# A minibinder against Ceratobasidium glutathione peroxidase

A loop tyrosine, flanked by a serine and a cysteine, is the landmark of this site on glutathione peroxidase from Ceratobasidium. All structures and outcomes described here were computed, and no experiment backs them.

Target sequence (possibly one domain of the protein): MILRPALISTALRARPLRSTTSSFILSSFATSSSGPTEYQKRQMGAKETVEAAIAGHKVVVFSKSYCPYCKAAKARIGELDVADVDIYELDEREDGAEIQAYLLDKTKQRTVPNIFISQTHIGGSDDLQAALRKGTVQELLAK

Starting binder, 72 residues: QEEEFNRLVDELIEKLERSGLKGRPFRRQLSMLEDMKEMYGDRPAAIQIAESYAREVPGDPLIERVLEILRQ

Structure prediction before any mutation:
């Protein structure tokens, strides 16, 4: 039952309303006939959003506003002398779930914070702290 | 117990989906509930997320039961 995507979990909680619509889900997947579905458009947009953010900014943090590890990572990054920091609060975006799913596919990391510095995937809050202790963050920022 | 925790959080998700709430508050609350499940093994983080949820949905007995399990 793959294939699809949104389906890793109980993603089916947003399932079409009745079992007779199973075929429409399947036919939508075969659906080049009228262009991509809203789901497919959101997935393509999430990839574009993530890749543009990573390419366009020195530090990118994919975050959730209530997450304690995200708050810690943002505070630590705020202590760095870097002006070009872009923060994406996924819990406040319509495409937040799609961005997080793309990040999982891209990085194998489902969790936030999900941190990139100079297009290099750092990881989460603990990975950021380790990279700071090793001087890796400073090396990446100097590039 | 993780199984009871997961069942309670799933019940909260179903309740949220039936509530008619939409937009940013819905997305944030759903995100909190899903993250609680992912963070069960990290109790301090799960507790902080559950407390944030309880502040947004005060008086819900299900989240209070979730907090009781997490604080064991």
């Amino acid at each position: 039952m793959i294939l699809r995507p949104a389906l890793i979990s109980t993603a089916l909680r947003a399932r079409p309303l009745r079992s007779t619509t199973s075929s429409f889900i399947l036919s939508s997947f075969a659906t080049s006939s009228s262009g991509p579905t809203e789901y497919q458009k959101r997935q393509m947009g999430a990839k574009e959003t993530v890749e543009a953010a990573i390419a366009g900014h020195k530090v990118v943090v994919f975050s959730k506003s209530y997450c304690p590890y995200c708050k810690a990572a943002k505070a630590r990054i705020g202590e760095l002398d870097v002006a070009d920091v872009d923060i994406y609060e996924l819990d406040e975006r319509e495409d937040g779930a799609e961005i997080q799913a793309y990040l999982l596919d891209k990085t194998k990391q489902r969790t936030v914070p999900n941190i990139f510095i100079s297009q290099t995937h750092i990881g989460g809050s603990d990975d950021l702290q380790a990279a700071l202790r090793k001087g890796t963050v400073q090396e990446l920022l100097a590039k | 117990q993780e199984e009871e925790f997961n069942r309670l959080v799933d019940e909260l998700i179903e309740k949220l989906e039936r509530s008619g709430l939409k937009g940013r508050p819905f997305r944030r609350q759903l995100s909190m509930l899903e993250d609680m499940k992912e963070m069960y093994g990290d109790r301090p983080a799960a507790i902080q997320i559950a407390e944030s949820y309880a502040r947004e949905v005060p008086g819900d007995p299900l989240i209070e039961r979730v907090l009781e399990i997490l604080r064991q």

That tyrosine is the target's Tyr66. At the start, binder helix 2 lay against it and reached an acidic loop running from target Asp91 to Glu94, while helix 3 met Tyr66 and Pro68. Each variant was compared with the parent sequence, the best design up to that point.

## Tyr66 and the acidic loop

With p.Ile49Leu in helix 3, predicted binding was reduced. The binder's Ile49 had rested on target Tyr66, and leucine touched both Tyr66 and Pro68 in a shifted pose. The extra contact does not explain the loss, though the branching of isoleucine may fit this spot better.

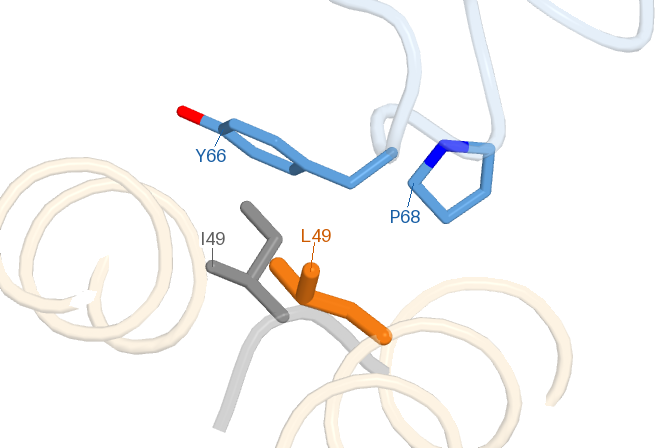
Binder p.Ile49Leu beside target Tyr66 and Pro68, with the old side chain gray, the new one orange and target residues blue. Dashes in these pictures mark polar contacts in a single prediction; some don't hold up in repeat predictions, and the text doesn't count them.

The variant p.Glu17Gly/p.Arg24Tyr/p.Ser52Thr came out level in the prediction and was not kept. In helix 2, Tyr24 added target Asp91 to the Glu92 contact that arginine had made. Binder position 17 stayed clear of the target, and position 52 still only grazed Tyr66.

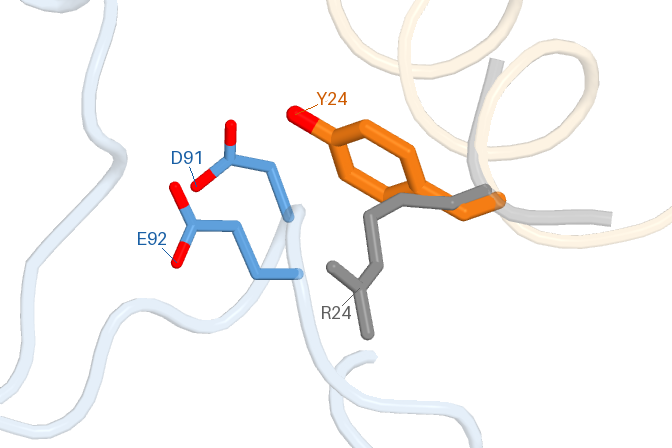
Binder p.Arg24Tyr, overlaid on the new pose, with target Asp91 and Glu92.

Predicted binding was reduced by p.Arg28Glu. The helix 2 arginine had lain against target Tyr66 and Asp91. Glutamate placed a negative charge near Asp91 and Glu92, which probably repelled it.

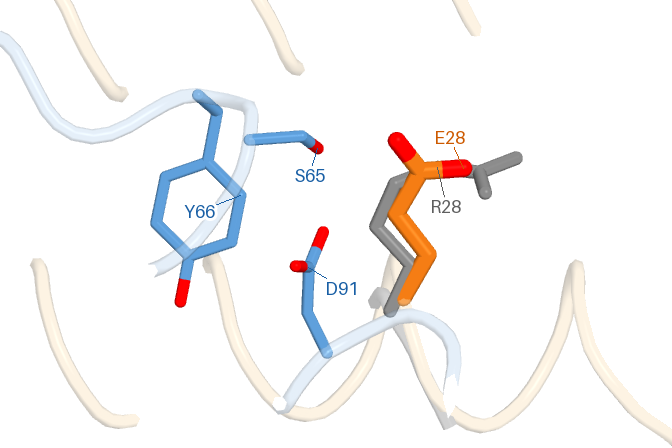
Binder p.Arg28Glu with target Ser65, Tyr66 and Asp91.

The substitution p.Ile49Glu came out far behind in the prediction. The complex could no longer be modelled with confidence, plausibly because a carboxylate is a poor replacement for a nonpolar side chain against the target's Tyr66 ring.

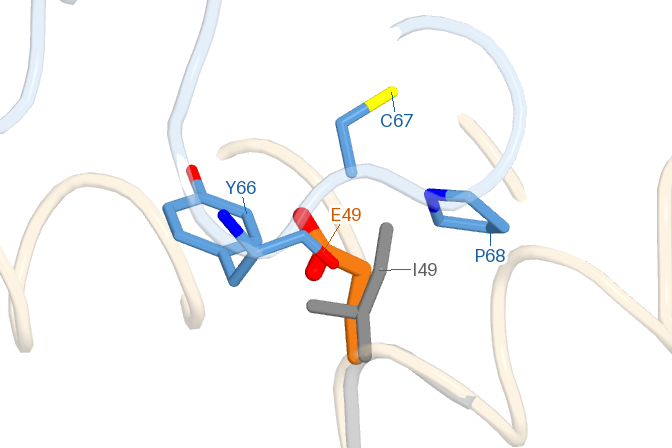
Binder p.Ile49Glu, laid onto the parent's pose, near target Tyr66, Cys67 and Pro68.

After p.Glu34Gly, predicted binding was essentially unchanged. The pose moved, but neither residue at this helix 2 position held a steady contact with the target. The starting design remained the parent sequence.

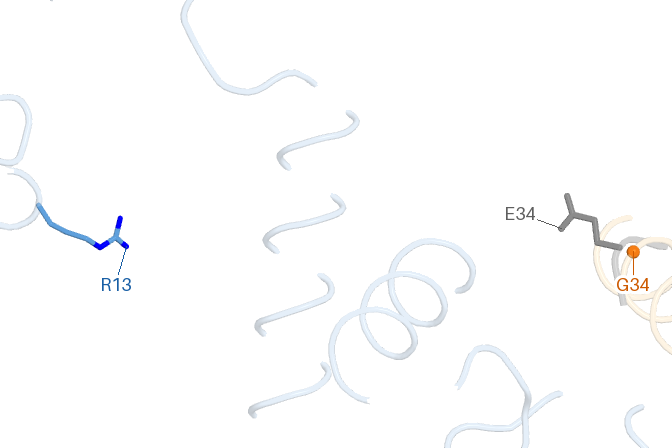
Binder p.Glu34Gly with target Arg13.

## Around Leu90, Gln100 and Lys64

The variant p.Phe5Leu/p.Arg27Phe/p.Ala45Met came out ahead in the prediction and became the parent sequence. Binder Arg27 had lain along target Arg93 and Glu94, hydrogen bonding to the Arg93 backbone. Phenylalanine instead settled against Leu90, Asp91, Gly96, Ala97 and Gln100, a partly nonpolar patch that could suit a flat ring. In helix 3, Met45 pressed on target Pro68 and Tyr69, which alanine had only brushed, while Leu5 in helix 1 made no steady contact.

As the pose shifted, binder Arg24 gained a salt bridge to target Glu94, and Arg28 a hydrogen bond to Ser65. Binder Ser31 lost a hydrogen bond to Tyr66, and Asp35 its salt bridge to Lys64. This variant alone could not apportion credit among the substitutions.

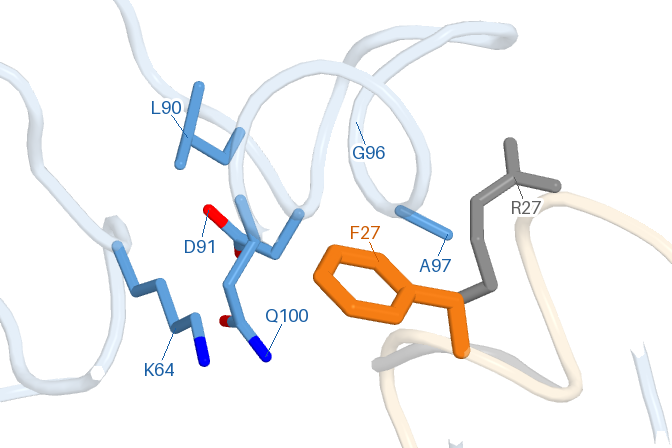
Binder p.Arg27Phe, overlaid on the new pose, with target Lys64, Leu90, Asp91, Gly96, Ala97 and Gln100.

With p.Glu38Arg in helix 2, predicted binding was reduced. Glutamate had only skimmed target Arg110 and Thr111, whereas arginine brought a positive charge close to Lys64. Repulsion may have driven the accompanying shift, in which binder Phe27 left Leu90 and Arg24 lost its salt bridge.

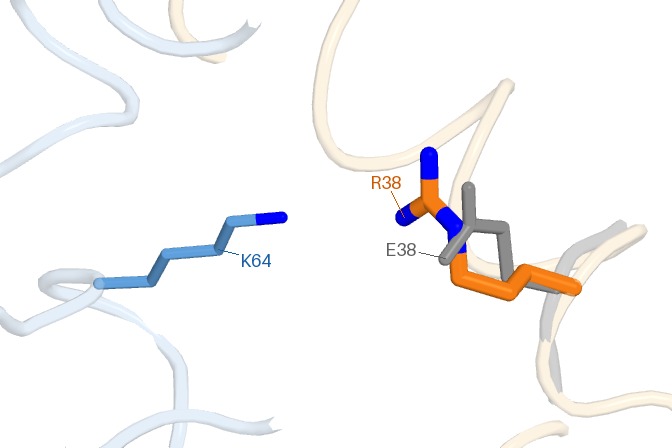
Binder p.Glu38Arg, overlaid on the new pose, with target Lys64.

The combination p.Arg24Glu/p.Glu38Met/p.Met45Val fell behind in the prediction. Binder Glu24 traded the salt bridge with target Glu94 for a like charge beside Glu92. Met38 scarcely reached Arg110, Val45 kept only a faint contact with Tyr69, and Phe27 slid off part of its patch. The charge reversal was a plausible cause, but it was not isolated.

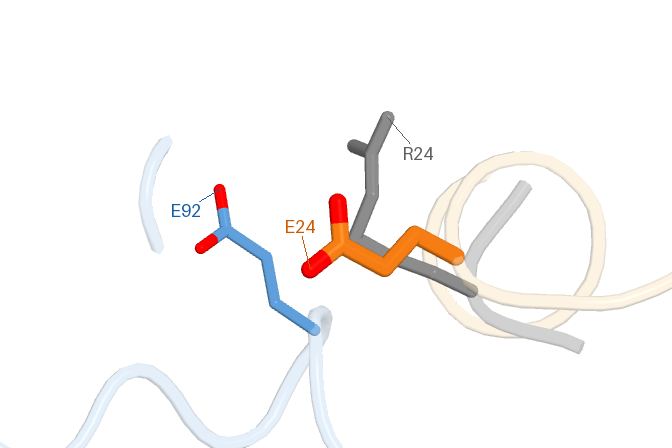
Binder p.Arg24Glu, overlaid on the new pose, with target Glu92.

For p.Arg24Phe/p.Lys37Met/p.Ile49Phe, predicted binding was reduced. Binder Phe24 still covered target Glu92, Arg93 and Glu94 but could form no salt bridge. Met37 picked up target Ile8, and Phe49 added Cys67 to its neighbors Tyr66 and Pro68. Binder Ser31 lost its packing and backbone hydrogen bond with Tyr66, so the new nonpolar contacts may not have paid for what was given up.

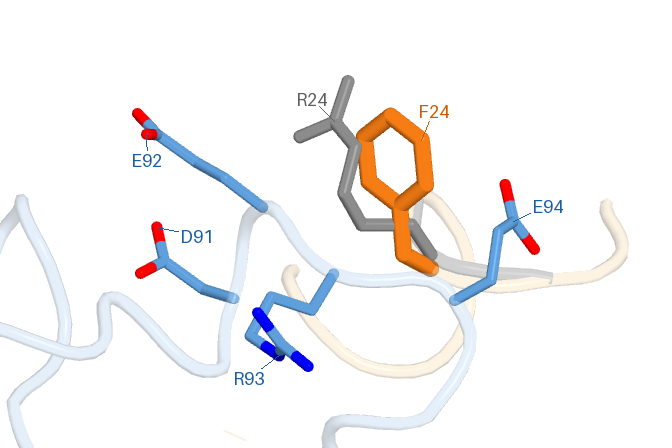
Binder p.Arg24Phe, overlaid on the new pose, with target Asp91, Glu92, Arg93 and Glu94.

The substitution p.Phe27Leu left predicted binding about unchanged and was not carried forward. Leucine lay on target Arg93 and Glu94, away from the Leu90 patch. Binder Arg24 lost its salt bridge, but Arg28 gained a backbone hydrogen bond with Asp91 and Ser31 regained its bond to Tyr66, which perhaps compensated.

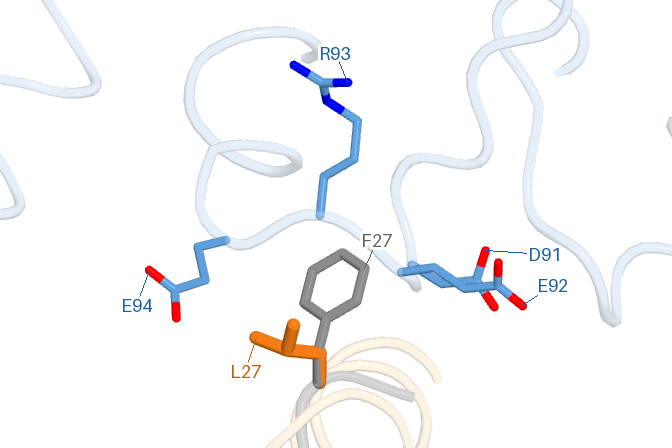
Binder p.Phe27Leu, overlaid on the new pose, with target Asp91, Glu92, Arg93 and Glu94.

Predicted binding was greatly reduced by p.Phe27Asn/p.Arg28Lys/p.Leu30Tyr. The small, polar Asn27 left the patch and hardly met the target's acidic loop. Binder Lys28 made a backbone hydrogen bond with Asp91 but lacked arginine's salt bridge to that residue and its bond to Ser65. Position 30 had no steady contact either way. The losses at positions 27 and 28 could both have contributed.

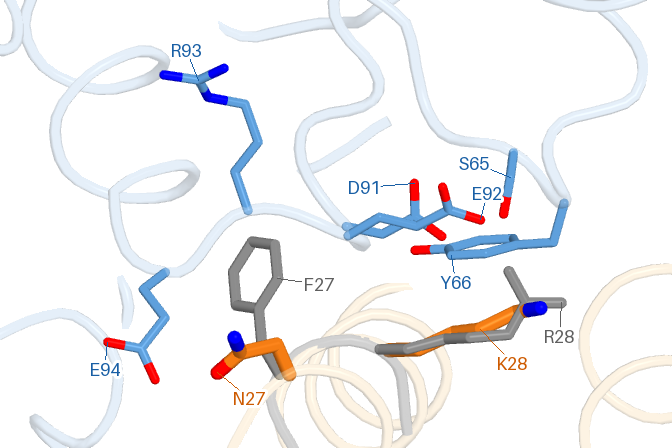
Binder p.Phe27Asn/p.Arg28Lys, overlaid on the new pose, with target Ser65, Tyr66 and Asp91 to Glu94.

## From Pro68 to Thr111

The variant p.Glu2Tyr/p.Glu34Ser/p.Ile49Arg came out far behind in the prediction, with no reliable pose. Of the replaced binder residues, only Ile49 had been in steady contact, with target Tyr66 and Pro68. A charge there was the likeliest cause, given the earlier glutamate result, although the other substitutions could not be excluded.

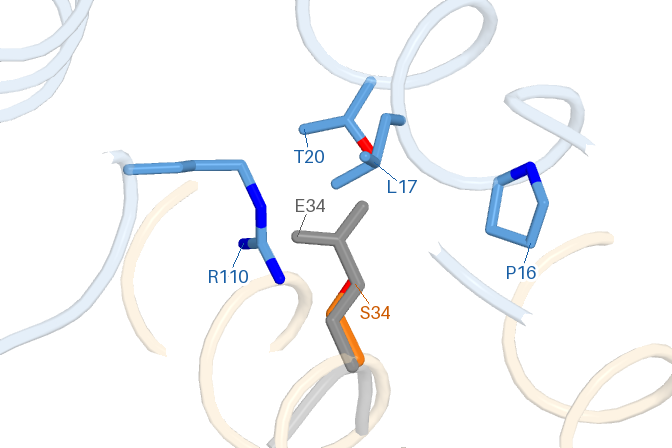
Binder p.Glu34Ser, laid onto the parent's pose, near target Pro16, Leu17, Thr20 and Arg110.

On its own, p.Glu38Met improved predicted binding and joined the parent sequence. Where glutamate had been marginal, methionine lay against target Thr111. A flexible, uncharged chain can presumably cover threonine's methyl group without repelling Lys64. The same substitution had earlier been part of a losing combination, which had hidden its value.

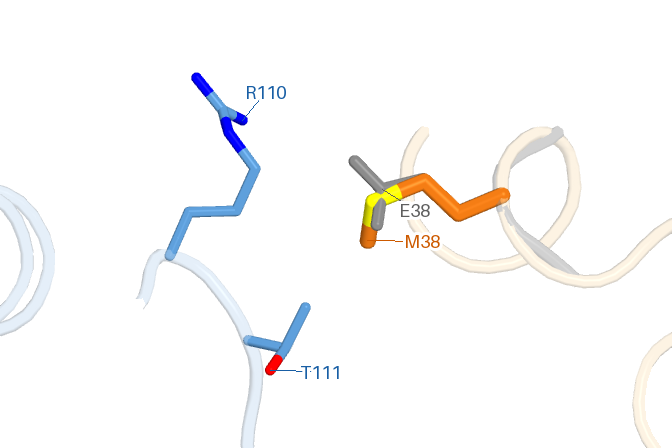
Binder p.Glu38Met, overlaid on the new pose, with target Arg110 and Thr111.

Repeated with Met38 in place, p.Phe27Leu came out behind in the prediction. Leucine again moved from the Leu90 patch to target Arg93 and Glu94, with the same exchanges elsewhere as before. The contacts do not explain why it was tolerated on one parent and not the other.

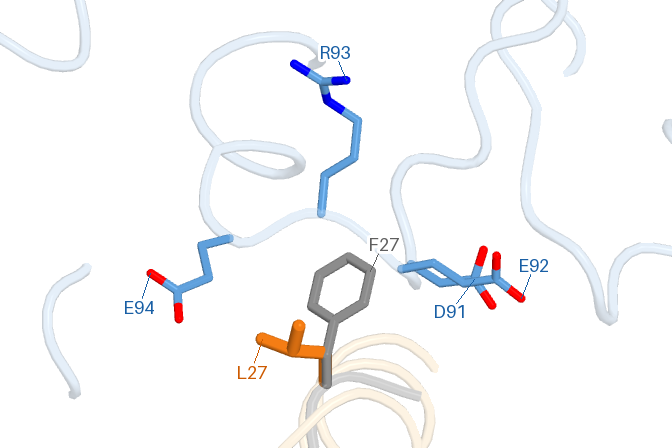
Binder p.Phe27Leu in the Met38 background, overlaid on the new pose, with target Asp91 to Glu94.

Predicted binding was improved by p.Met45Ala, which restored the starting residue and gave a new parent sequence. After a shift in pose, alanine met target Pro68 and Tyr69 just as methionine had. Its small size may have let helix 3 seat more comfortably. This also suggested that Met45 had not driven the earlier gain.

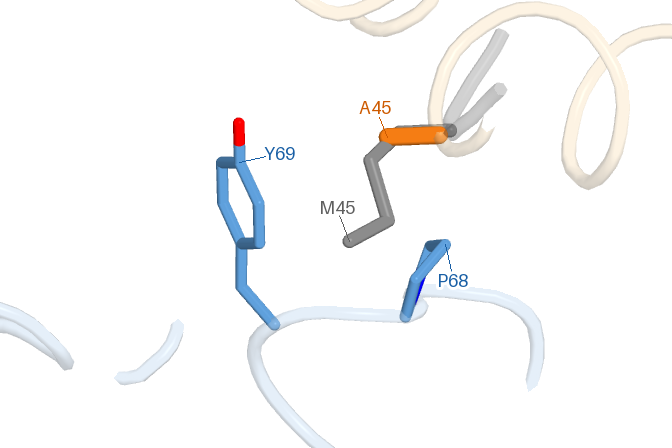
Binder p.Met45Ala with target Pro68 and Tyr69.

## Positions along helix 2

With p.Phe27Thr, predicted binding was sharply reduced. The ring had covered the Leu90 patch and, by now, target Lys64, whereas threonine only grazed Arg93. Binder Arg24 lost its salt bridge and Met38 left Thr111, despite Ser31 and Asp35 recovering their earlier polar bonds. Threonine was probably too short to fill the space.

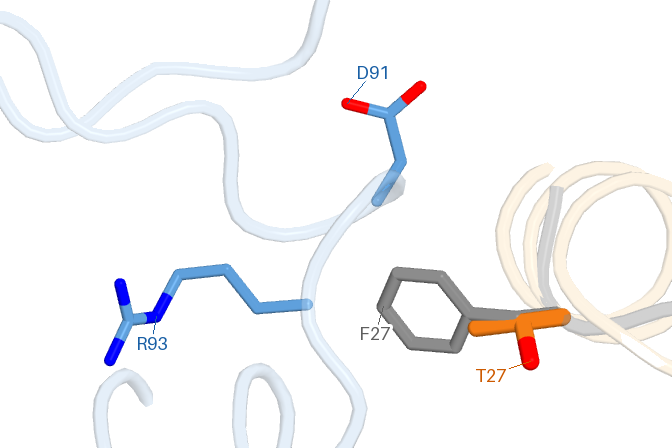
Binder p.Phe27Thr, overlaid on the new pose, with target Asp91 and Arg93.

The substitution p.Glu34Leu came out far behind in the prediction. The pose shifted, yet neither side chain had a steady target contact, and glycine had been tolerated here on an earlier parent. The contacts leave this result unexplained.

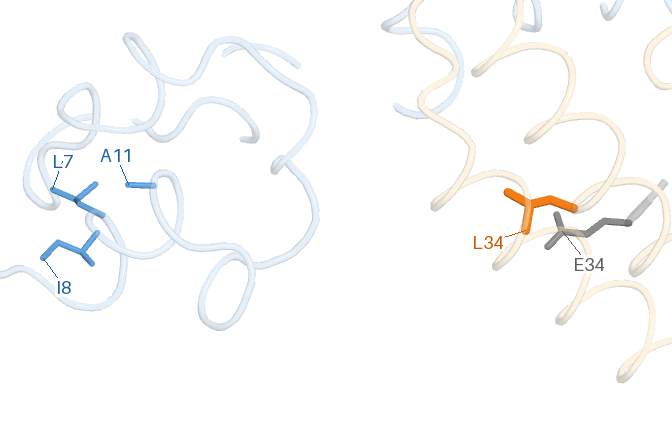
Binder p.Glu34Leu with target Leu7, Ile8 and Ala11.

## What the target wants

The best design carried p.Phe5Leu/p.Arg27Phe/p.Glu38Met. It came out far ahead of the start in the prediction, with a confidently modelled interface.

Final sequence: QEEELNRLVDELIEKLERSGLKGRPFFRQLSMLEDMKMMYGDRPAAIQIAESYAREVPGDPLIERVLEILRQ

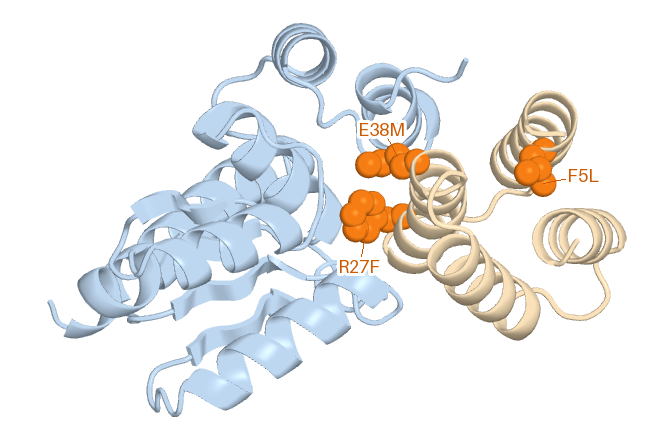
The final complex, with the target pale blue, the binder pale orange and side chains that differ from the start as orange spheres.

The predictions favored an aromatic ring at binder position 27, against target Leu90, Gly96, Ala97 and Gln100. Leucine was at best equal there, and small polar residues fared much worse. Arginines at 24 and 28 suited the acidic loop, pairing with Glu94 and Asp91, although a variant with Tyr24 had held level early on.

Around target Tyr66, Pro68 and Tyr69, the predictions favored isoleucine at binder position 49 and alanine at 45, with methionine at 38 reaching Thr111. Binder Ser31, Met32 and Asp35 held Tyr66, Met39 and Asp42 met Tyr69, and Gln48 lay on Pro68, but none of these was varied.

The predictions argued against acidic residues at binder position 28 and probably 24, a positive charge at 38, any charge at 49, and leucine at 34.